The target was a probable carbonic anhydrase from Methanocaldococcus jannaschii: MISKNVRIAKGAVIVGDVTIGDYSSVWYNAVIRGDVDKIIIGNYSNIQDCCVVHCSKGYPTIIGDYVSIGHGAVIHGCRIEDNVLVGMNATILNGAKIGENCIIGANALVTQNKEIPPNSLVLGVPGRVVRELTEEEIKSIKENALRYVKLSETLESYK

The starting design was an 80-residue minibinder: GLEDYFSEEDLKEIEAFEKAFLKAVKEGRFEEARDIFFVFNISMFPGFKRSEAQEDAFAEYMGKLLNKYPEIIKVFVPPQ

Predicted complex (target, then binder):
């Protein structure tokens, strides 16, 4: 079920078993495909331009609240808790779990079944926790998500 | 530190990386710094096998560098 106040940009494709919560947005040419398992996206979250959100059988994709998925990221069969920023072109693979209040740096690769503790900064290929986030960095994740809620007001609402 | 996990040759390469990387960061060339990091990250781990201990040691080193030079965050989290 996709909430009526979800904003969807031109060219976005959403098919299959997909749930998207209040005030979330899906941007230009993103693909969210819940055909082999379910995809759940929480509230105040954004799936930016050209992202792929998919799954494998037995590996649903679960994305929490206040999550920003940066341009061109691939989110595949994983769990992302609340207040996470996934940098542009990052890839998160089946069975990975990203704890709350994390930043995944641009171009990082979070490999299969990797568990990232809360409050982490993850960089590189393969992605590794390099340090804990500061309180200001954690606050900035929610601020970015809310900025995207505002930006999305220029997009069409879902159906 | 890093000397417990990396050869003398590797340590010299890490030192060269740090010098080039920090110069770019201090001069505000964050996209160039990003290129330096990823080219190094891939070539520092040649082949298809690295120990988790080596990867964790390098990650810890990067974390300390980020703590010392906070502007490095702009390399990995550009404005969106």
């Amino acid at each position: 079920m996709i909430s009526k106040n979800v904003r969807i940009a031109k060219g976005a494709v959403i098919v299959g078993d997909v749930t998207i919560g209040d005030y979330s947005s899906v941007w230009y040419n993103a693909v969210i495909r819940g055909d082999v398992d379910k995809i759940i996206i929480g509230n105040y979250s954004n799936i930016q331009d050209c992202c792929v959100v998919h799954c494998s059988k037995g590996y649903p994709t679960i994305i929490g609240d206040y999550v920003s998925i940066g341009h061109g990221a691939v989110i595949h069969g994983c769990r992302i808790e609340d207040n996470v920023l996934v940098g542009m072109n990052a890839t998160i693979l089946n069975g990975a779990k990203i704890g709350e209040n994390c930043i995944i740096g641009a171009n990082a690769l979070v490999t299969q079944n990797k568990e990232i503790p809360p409050n982490s900064l993850v960089l590189g290929v393969p992605g590794r926790v390099v340090r804990e986030l500061t309180e200001e960095e954690i606050k900035s994740i929610k601020e970015n998500a809310l900025r995207y809620v505002k930006l999305s007001e220029t997009l069409e609402s879902y159906k | 530190g890093l000397e417990d996990y990396f050869s003398e040759e590797d340590l010299k390469e890490i030192e060269a990386f740090e010098k080039a990387f920090l110069k770019a960061v201090k001069e505000g060339r964050f996209e160039e710094a990003r290129d330096i990091f990823f080219v190094f990250n891939i070539s520092m781990f040649p082949g298809f096998k690295r120990s988790e201990a080596q990867e964790d040691a390098f990650a810890e080193y990067m974390g300390k560098l980020l703590n010392k030079y906070p502007e490095i965050i702009k390399v990995f989290v550009p404005p969106q």

The site centred on target residues 121 to 131. The binder's second helix laid Phe37 and Phe38 against target Gly124. Its third helix offered Glu52, Glu55 and Asp56 to target Arg128, and Ala59 and Met62 to target Val130. In its fourth helix, Ile73 and Phe76 covered target Leu121 and Leu123, and its tail ran past target Leu85 and Met88 to Gln48 and Arg147. All structures and effects on binding here were computational predictions, not measurements.

Step 1 applied p.Phe38Arg/p.Lys49Arg to the starting binder. Phe38 had rested on target Asn107 and Gly124, while Lys49, in a loop, had no steady partner on the target. Predicted affinity rose, and this design became the incumbent, the best so far and the basis for the next step. Arg38 kept only the contact with target Asn107. A polar side chain may suit that amide better than an aromatic ring does, but the two mutations were not tested separately.

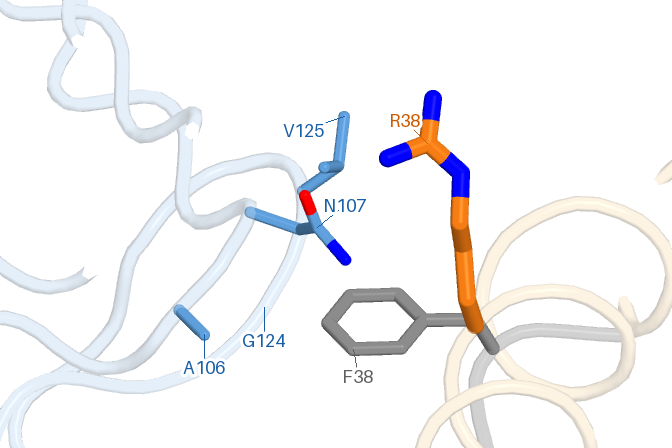
The p.Phe38Arg mutation, with the old side chain gray, the new one orange, and target Ala106, Asn107, Gly124 and Val125 blue. Dashes in these pictures mark polar contacts in a single prediction; a bond that most other predictions lack is treated as absent in the text.

Step 2 tried p.Ser43Ala/p.Glu52Asp. Ser43, in the second helix, had made no lasting target contact, and Glu52 had formed a salt bridge with target Arg128. The modelled interaction probably got weaker, so the incumbent stayed. The shorter Asp52 kept its bridge, and binder Asn41 gained packing against target Gly124 and Val125. However, binder Glu55 lost its bridge to Arg128, and binder Val77 left target Leu85 and Ile103. Those losses may have outweighed the gains.

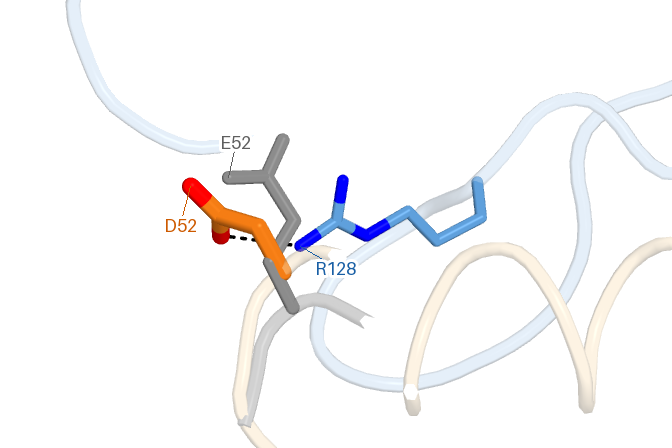
The p.Glu52Asp mutation beside target Arg128.

Step 3 paired the same shortening with a different mutation, as p.Asp35Glu/p.Glu52Asp. Asp35, in the second helix, had no regular target partner, whereas Glu52 had engaged target Arg128. Predicted affinity rose slightly, and both mutations were kept. Asp52 again held the bridge, and Glu35 found no partner, so the contacts did not explain the gain. Either acid could evidently reach the arginine.

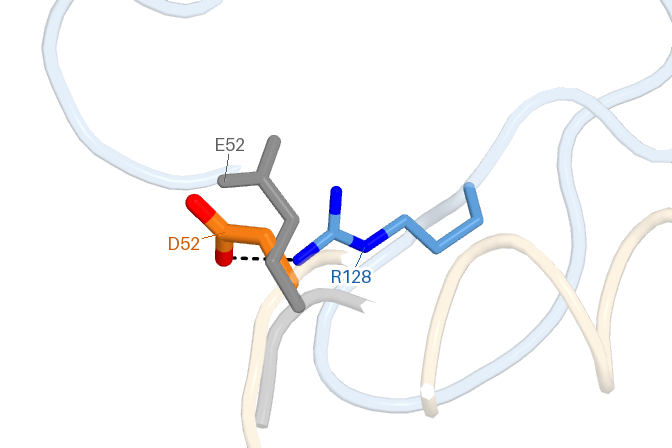
Target Arg128 and the binder's p.Glu52Asp mutation.

Step 4 introduced two tyrosines, p.Glu55Tyr/p.Gln80Tyr. Glu55 had lain against target Arg128 and paired with its charge, and the terminal Gln80 had made a backbone hydrogen bond with target Arg147. The modelled interaction stayed about as strong, and the incumbent stood. Tyr55 touched target Pro126 and Arg128 but could not form a salt bridge. Tyr80 contacted target Gln48, Gly70, Leu85 and Tyr148, with a backbone hydrogen bond to the last. Meanwhile, binder Ala59 and Val77 lost target Arg128 and Ile103, respectively. Gains and losses may have cancelled.

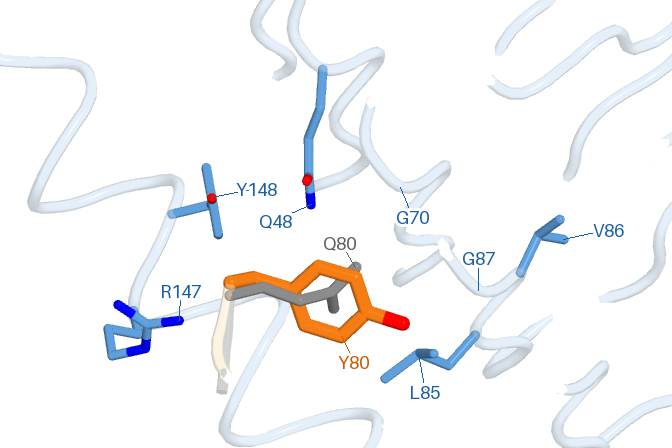
The p.Gln80Tyr mutation among target residues including Gln48, Gly70, Leu85, Arg147 and Tyr148.

Step 5, p.Leu11Gln/p.Phe30Pro, replaced hydrophobic residues in the first and second helices, neither in steady contact with the target. Predicted affinity hardly moved, and the pair was dropped. The new residues did not engage the target either. Elsewhere, binder Phe37, Ile42 and Arg49 picked up target Leu123, Val125 and Pro126, respectively, while the binder's Glu55 bridge and some packing by Ala59 and Val77 disappeared. This may have been a roughly even trade.

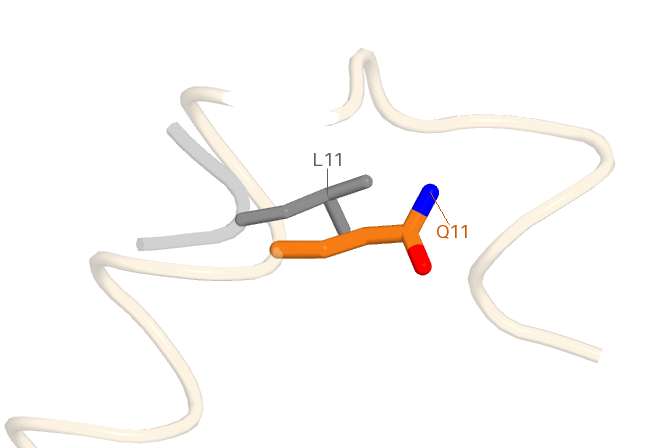
The p.Leu11Gln mutation, with no target residue near enough to draw.

Step 6 made p.Asn41Ser/p.Phe76Ile. Asn41, in the second helix, had hydrogen-bonded to the backbone of target Val125. Phe76 had leaned on target Leu123 and shared a backbone-to-backbone hydrogen bond with target Ala106. Predicted affinity fell sharply, and the variant was discarded. The binder could no longer be placed reliably, leaving no new contacts to read. Serine may have been too short to reach its partner, or the beta-branched isoleucine may have disturbed the local backbone.

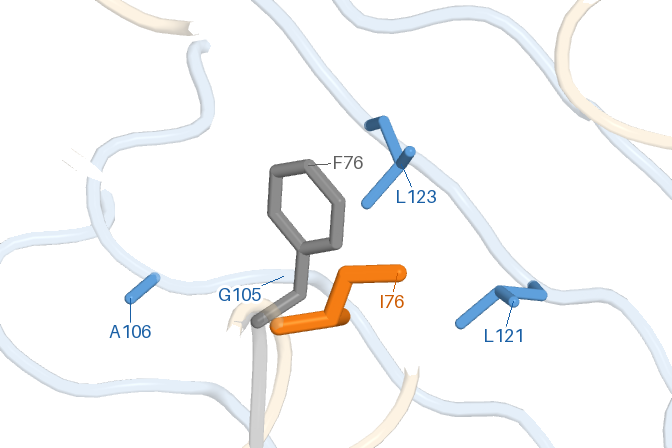
The p.Phe76Ile mutation with target Gly105, Ala106, Leu121 and Leu123.

Step 7 reversed a charge with p.Glu60Lys, at a third-helix position lacking any stable target contact. The modelled interaction was essentially unchanged, and the incumbent remained. Lys60 also went unpartnered, which suggested that charge mattered little there.

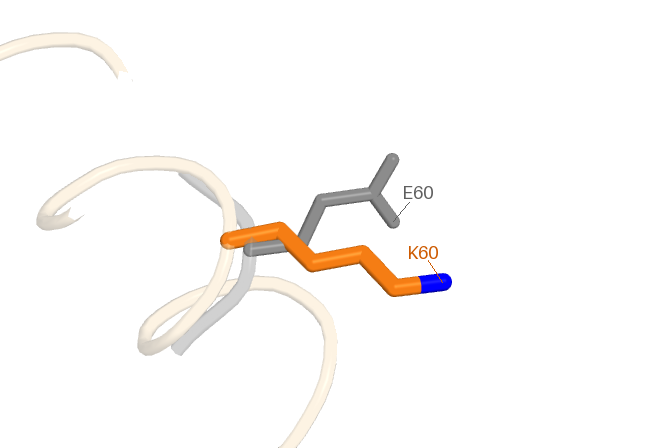
The p.Glu60Lys mutation, with no target residue in drawing range.

Step 8, p.Arg50Lys, exchanged one basic residue for another in a loop, where Arg50 had no persistent hold on the target. Predicted affinity stayed about level, so the mutation was not kept. Lys50 likewise made no steady contact. Binder Asn41 gained packing against target Gly124 and Val125, and binder Phe48 against target Leu109, without evident benefit.

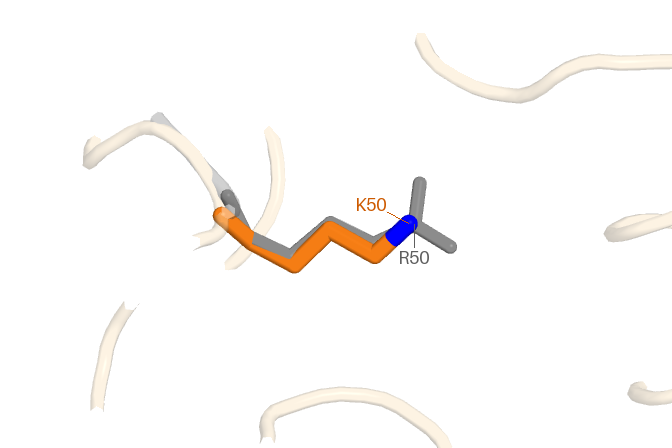
The p.Arg50Lys mutation, with no target residue close enough to show.

Step 9 put two aromatic rings into the third helix, p.Met62Phe/p.Leu66Phe. Met62 had sat against target Val130, and Leu66 had only grazed target Leu121, Leu123, Val130 and Arg131. The modelled interaction got far weaker, and the incumbent was retained. No trustworthy binding arrangement emerged. Although this patch was largely hydrophobic, it plausibly lacked room for one or both rigid rings.

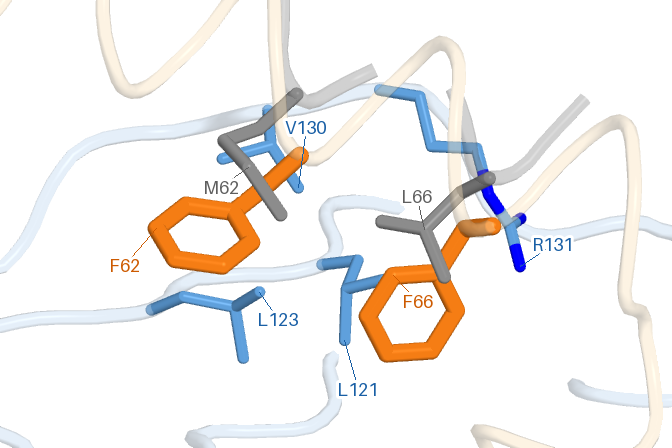
The p.Met62Phe/p.Leu66Phe mutations with target Leu121, Leu123, Val130 and Arg131.

Step 10 combined p.Ser43Ala/p.Phe48Lys/p.Arg50Lys, in the second helix and the following loop. None of the old residues had consistently touched the target. The combination was expected to enhance affinity and became the incumbent. The new residues made no steady contacts, but binder Pro46 now met target Val125, while binder Ala59 left target Arg128. The effect was presumably indirect. Lys48 was the only ingredient not tried before, but it was never tested alone and could not take the credit.

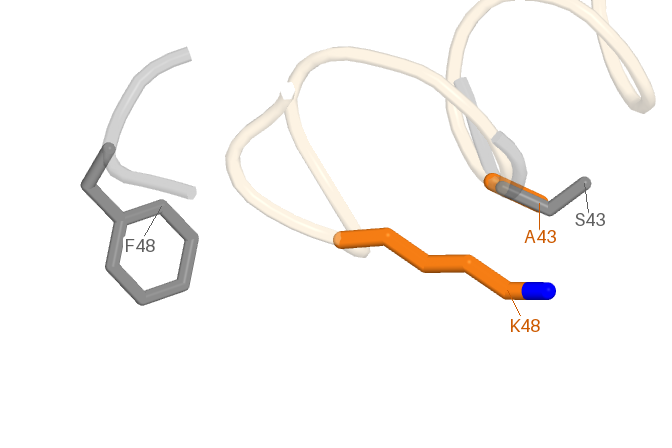
The p.Ser43Ala/p.Phe48Lys mutations, with no target residue near enough to appear.

Step 11 tested p.Phe76Leu, replacing the residue that had covered target Leu123 and bonded to the backbone of target Ala106. Predicted affinity was much the same, and Phe76 stayed. Leu76 preserved both interactions, while other contacts shuffled: binder Asn41, for example, traded its hydrogen bond to target Val125 for packing. An aromatic ring therefore seemed dispensable here, which pointed to isoleucine's shape, the change at Asn41, or both as the trouble in step 6.

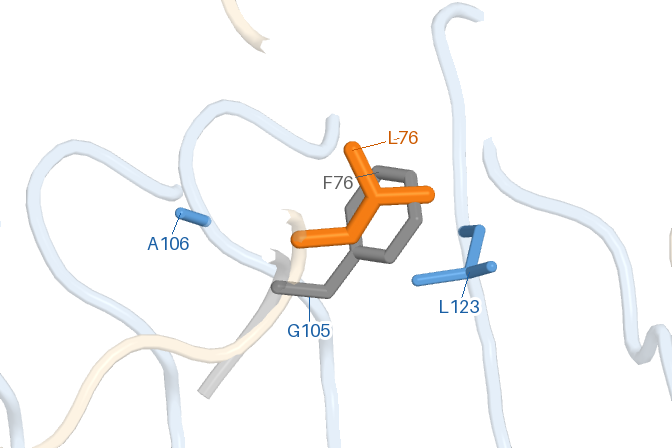
The p.Phe76Leu mutation beside target Gly105, Ala106 and Leu123.

Step 12 shortened the terminal side chain with p.Gln80Thr. Gln80 had offered only its backbone hydrogen bond with target Arg147. The modelled interaction got stronger, and the mutation was carried forward. Thr80 nestled against target Gln48, His71 and Tyr148, hydrogen-bonding to Tyr148 through both backbone and side chain, although binder Val77 lost target Ile103. Threonine holds a hydroxyl and a methyl close to the main chain, which probably let it bond and pack in the same small space.

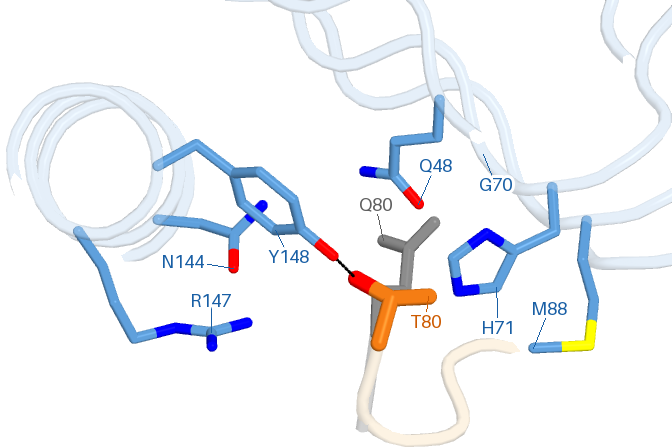
The p.Gln80Thr mutation among target residues including Gln48, His71, Arg147 and Tyr148.

Step 13, p.Asp52Glu/p.Asn67Asp/p.Thr80Gln, restored two starting residues and added an acid to the third helix. Asp52 had bridged to target Arg128, Asn67 had brushed target Arg131, and Thr80 had engaged target Gln48, His71 and Tyr148. Predicted affinity fell, leaving the incumbent in place. Glu52 and Asp67 only skimmed their respective arginines. Gln80 made backbone hydrogen bonds with target Arg147 and Tyr148 but lacked threonine's packing, and binder Met62 lost target Val130. Despite some new packing elsewhere, undoing step 12 likely explained part of the decline.

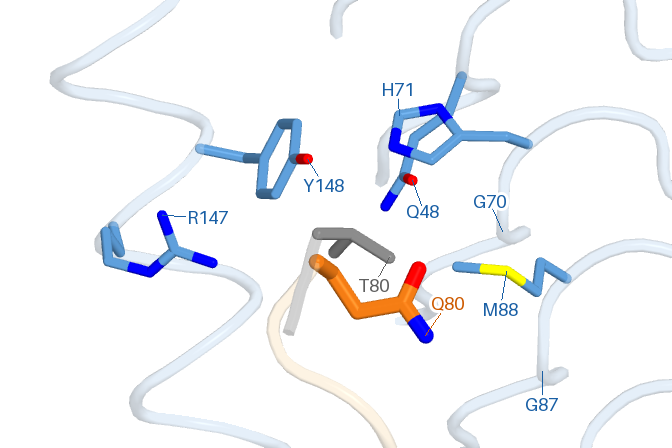
The p.Thr80Gln mutation with target residues including Gln48, His71, Arg147 and Tyr148.

Step 14 enlarged two tail residues through p.Val77Met/p.Thr80Trp. Val77 had rested on target Leu85, and Thr80 had sat among target Gln48, His71 and Tyr148. The pair was expected to reduce affinity greatly and was rejected. Met77 scarcely reached target Leu85, Ile103 and Ser140. Trp80 made backbone hydrogen bonds with target His71 and Tyr148 but packed against Asn144 and Arg147 instead, and binder Pro78 lost target Met88. Extra bulk at either position may have unseated the tail.

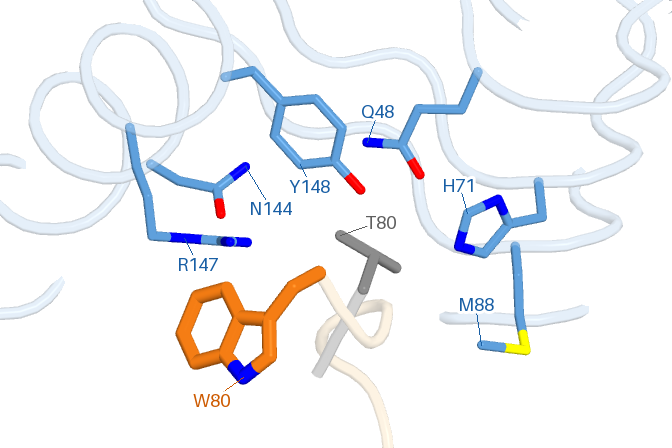
The p.Thr80Trp mutation with target Gln48, His71, Met88, Asn144, Arg147 and Tyr148.

The best design overall came from step 12: GLEDYFSEEDLKEIEAFEKAFLKAVKEGRFEEAREIFRVFNIAMFPGKRKSDAQEDAFAEYMGKLLNKYPEIIKVFVPPT

It carried p.Asp35Glu/p.Phe38Arg/p.Ser43Ala/p.Phe48Lys/p.Lys49Arg/p.Arg50Lys/p.Glu52Asp/p.Gln80Thr. Its interface was modelled with confidence, and its predicted affinity stood far above that of the start.

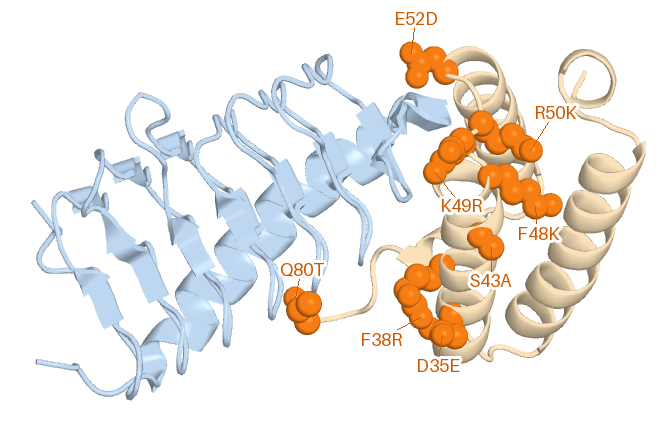
The final complex, with the target pale blue, the binder pale orange, and side chains that differ from the start as orange spheres.

For this target, the predictions favored acids at binder positions 52, 55 and 56 around target Arg128. They favored a hydrophobic face alongside, with binder Phe37 and Ile42 on target Gly124 and Val125, binder Ala59 and Met62 on target Val130, and binder Ile73 on target Leu121. Binder Asn41 and position 76 supplied hydrogen bonds to the target backbone, and either phenylalanine or leucine served at 76. In the tail, they favored Val77 and Pro78 on target Leu85 and Met88, followed by a compact threonine bonded to target Tyr148, the only gain traced to a single mutation. They disfavored phenylalanines at 62 and 66, serine at 41 with isoleucine at 76, and methionine at 77 with tryptophan at 80, although each of these was tested only as a pair.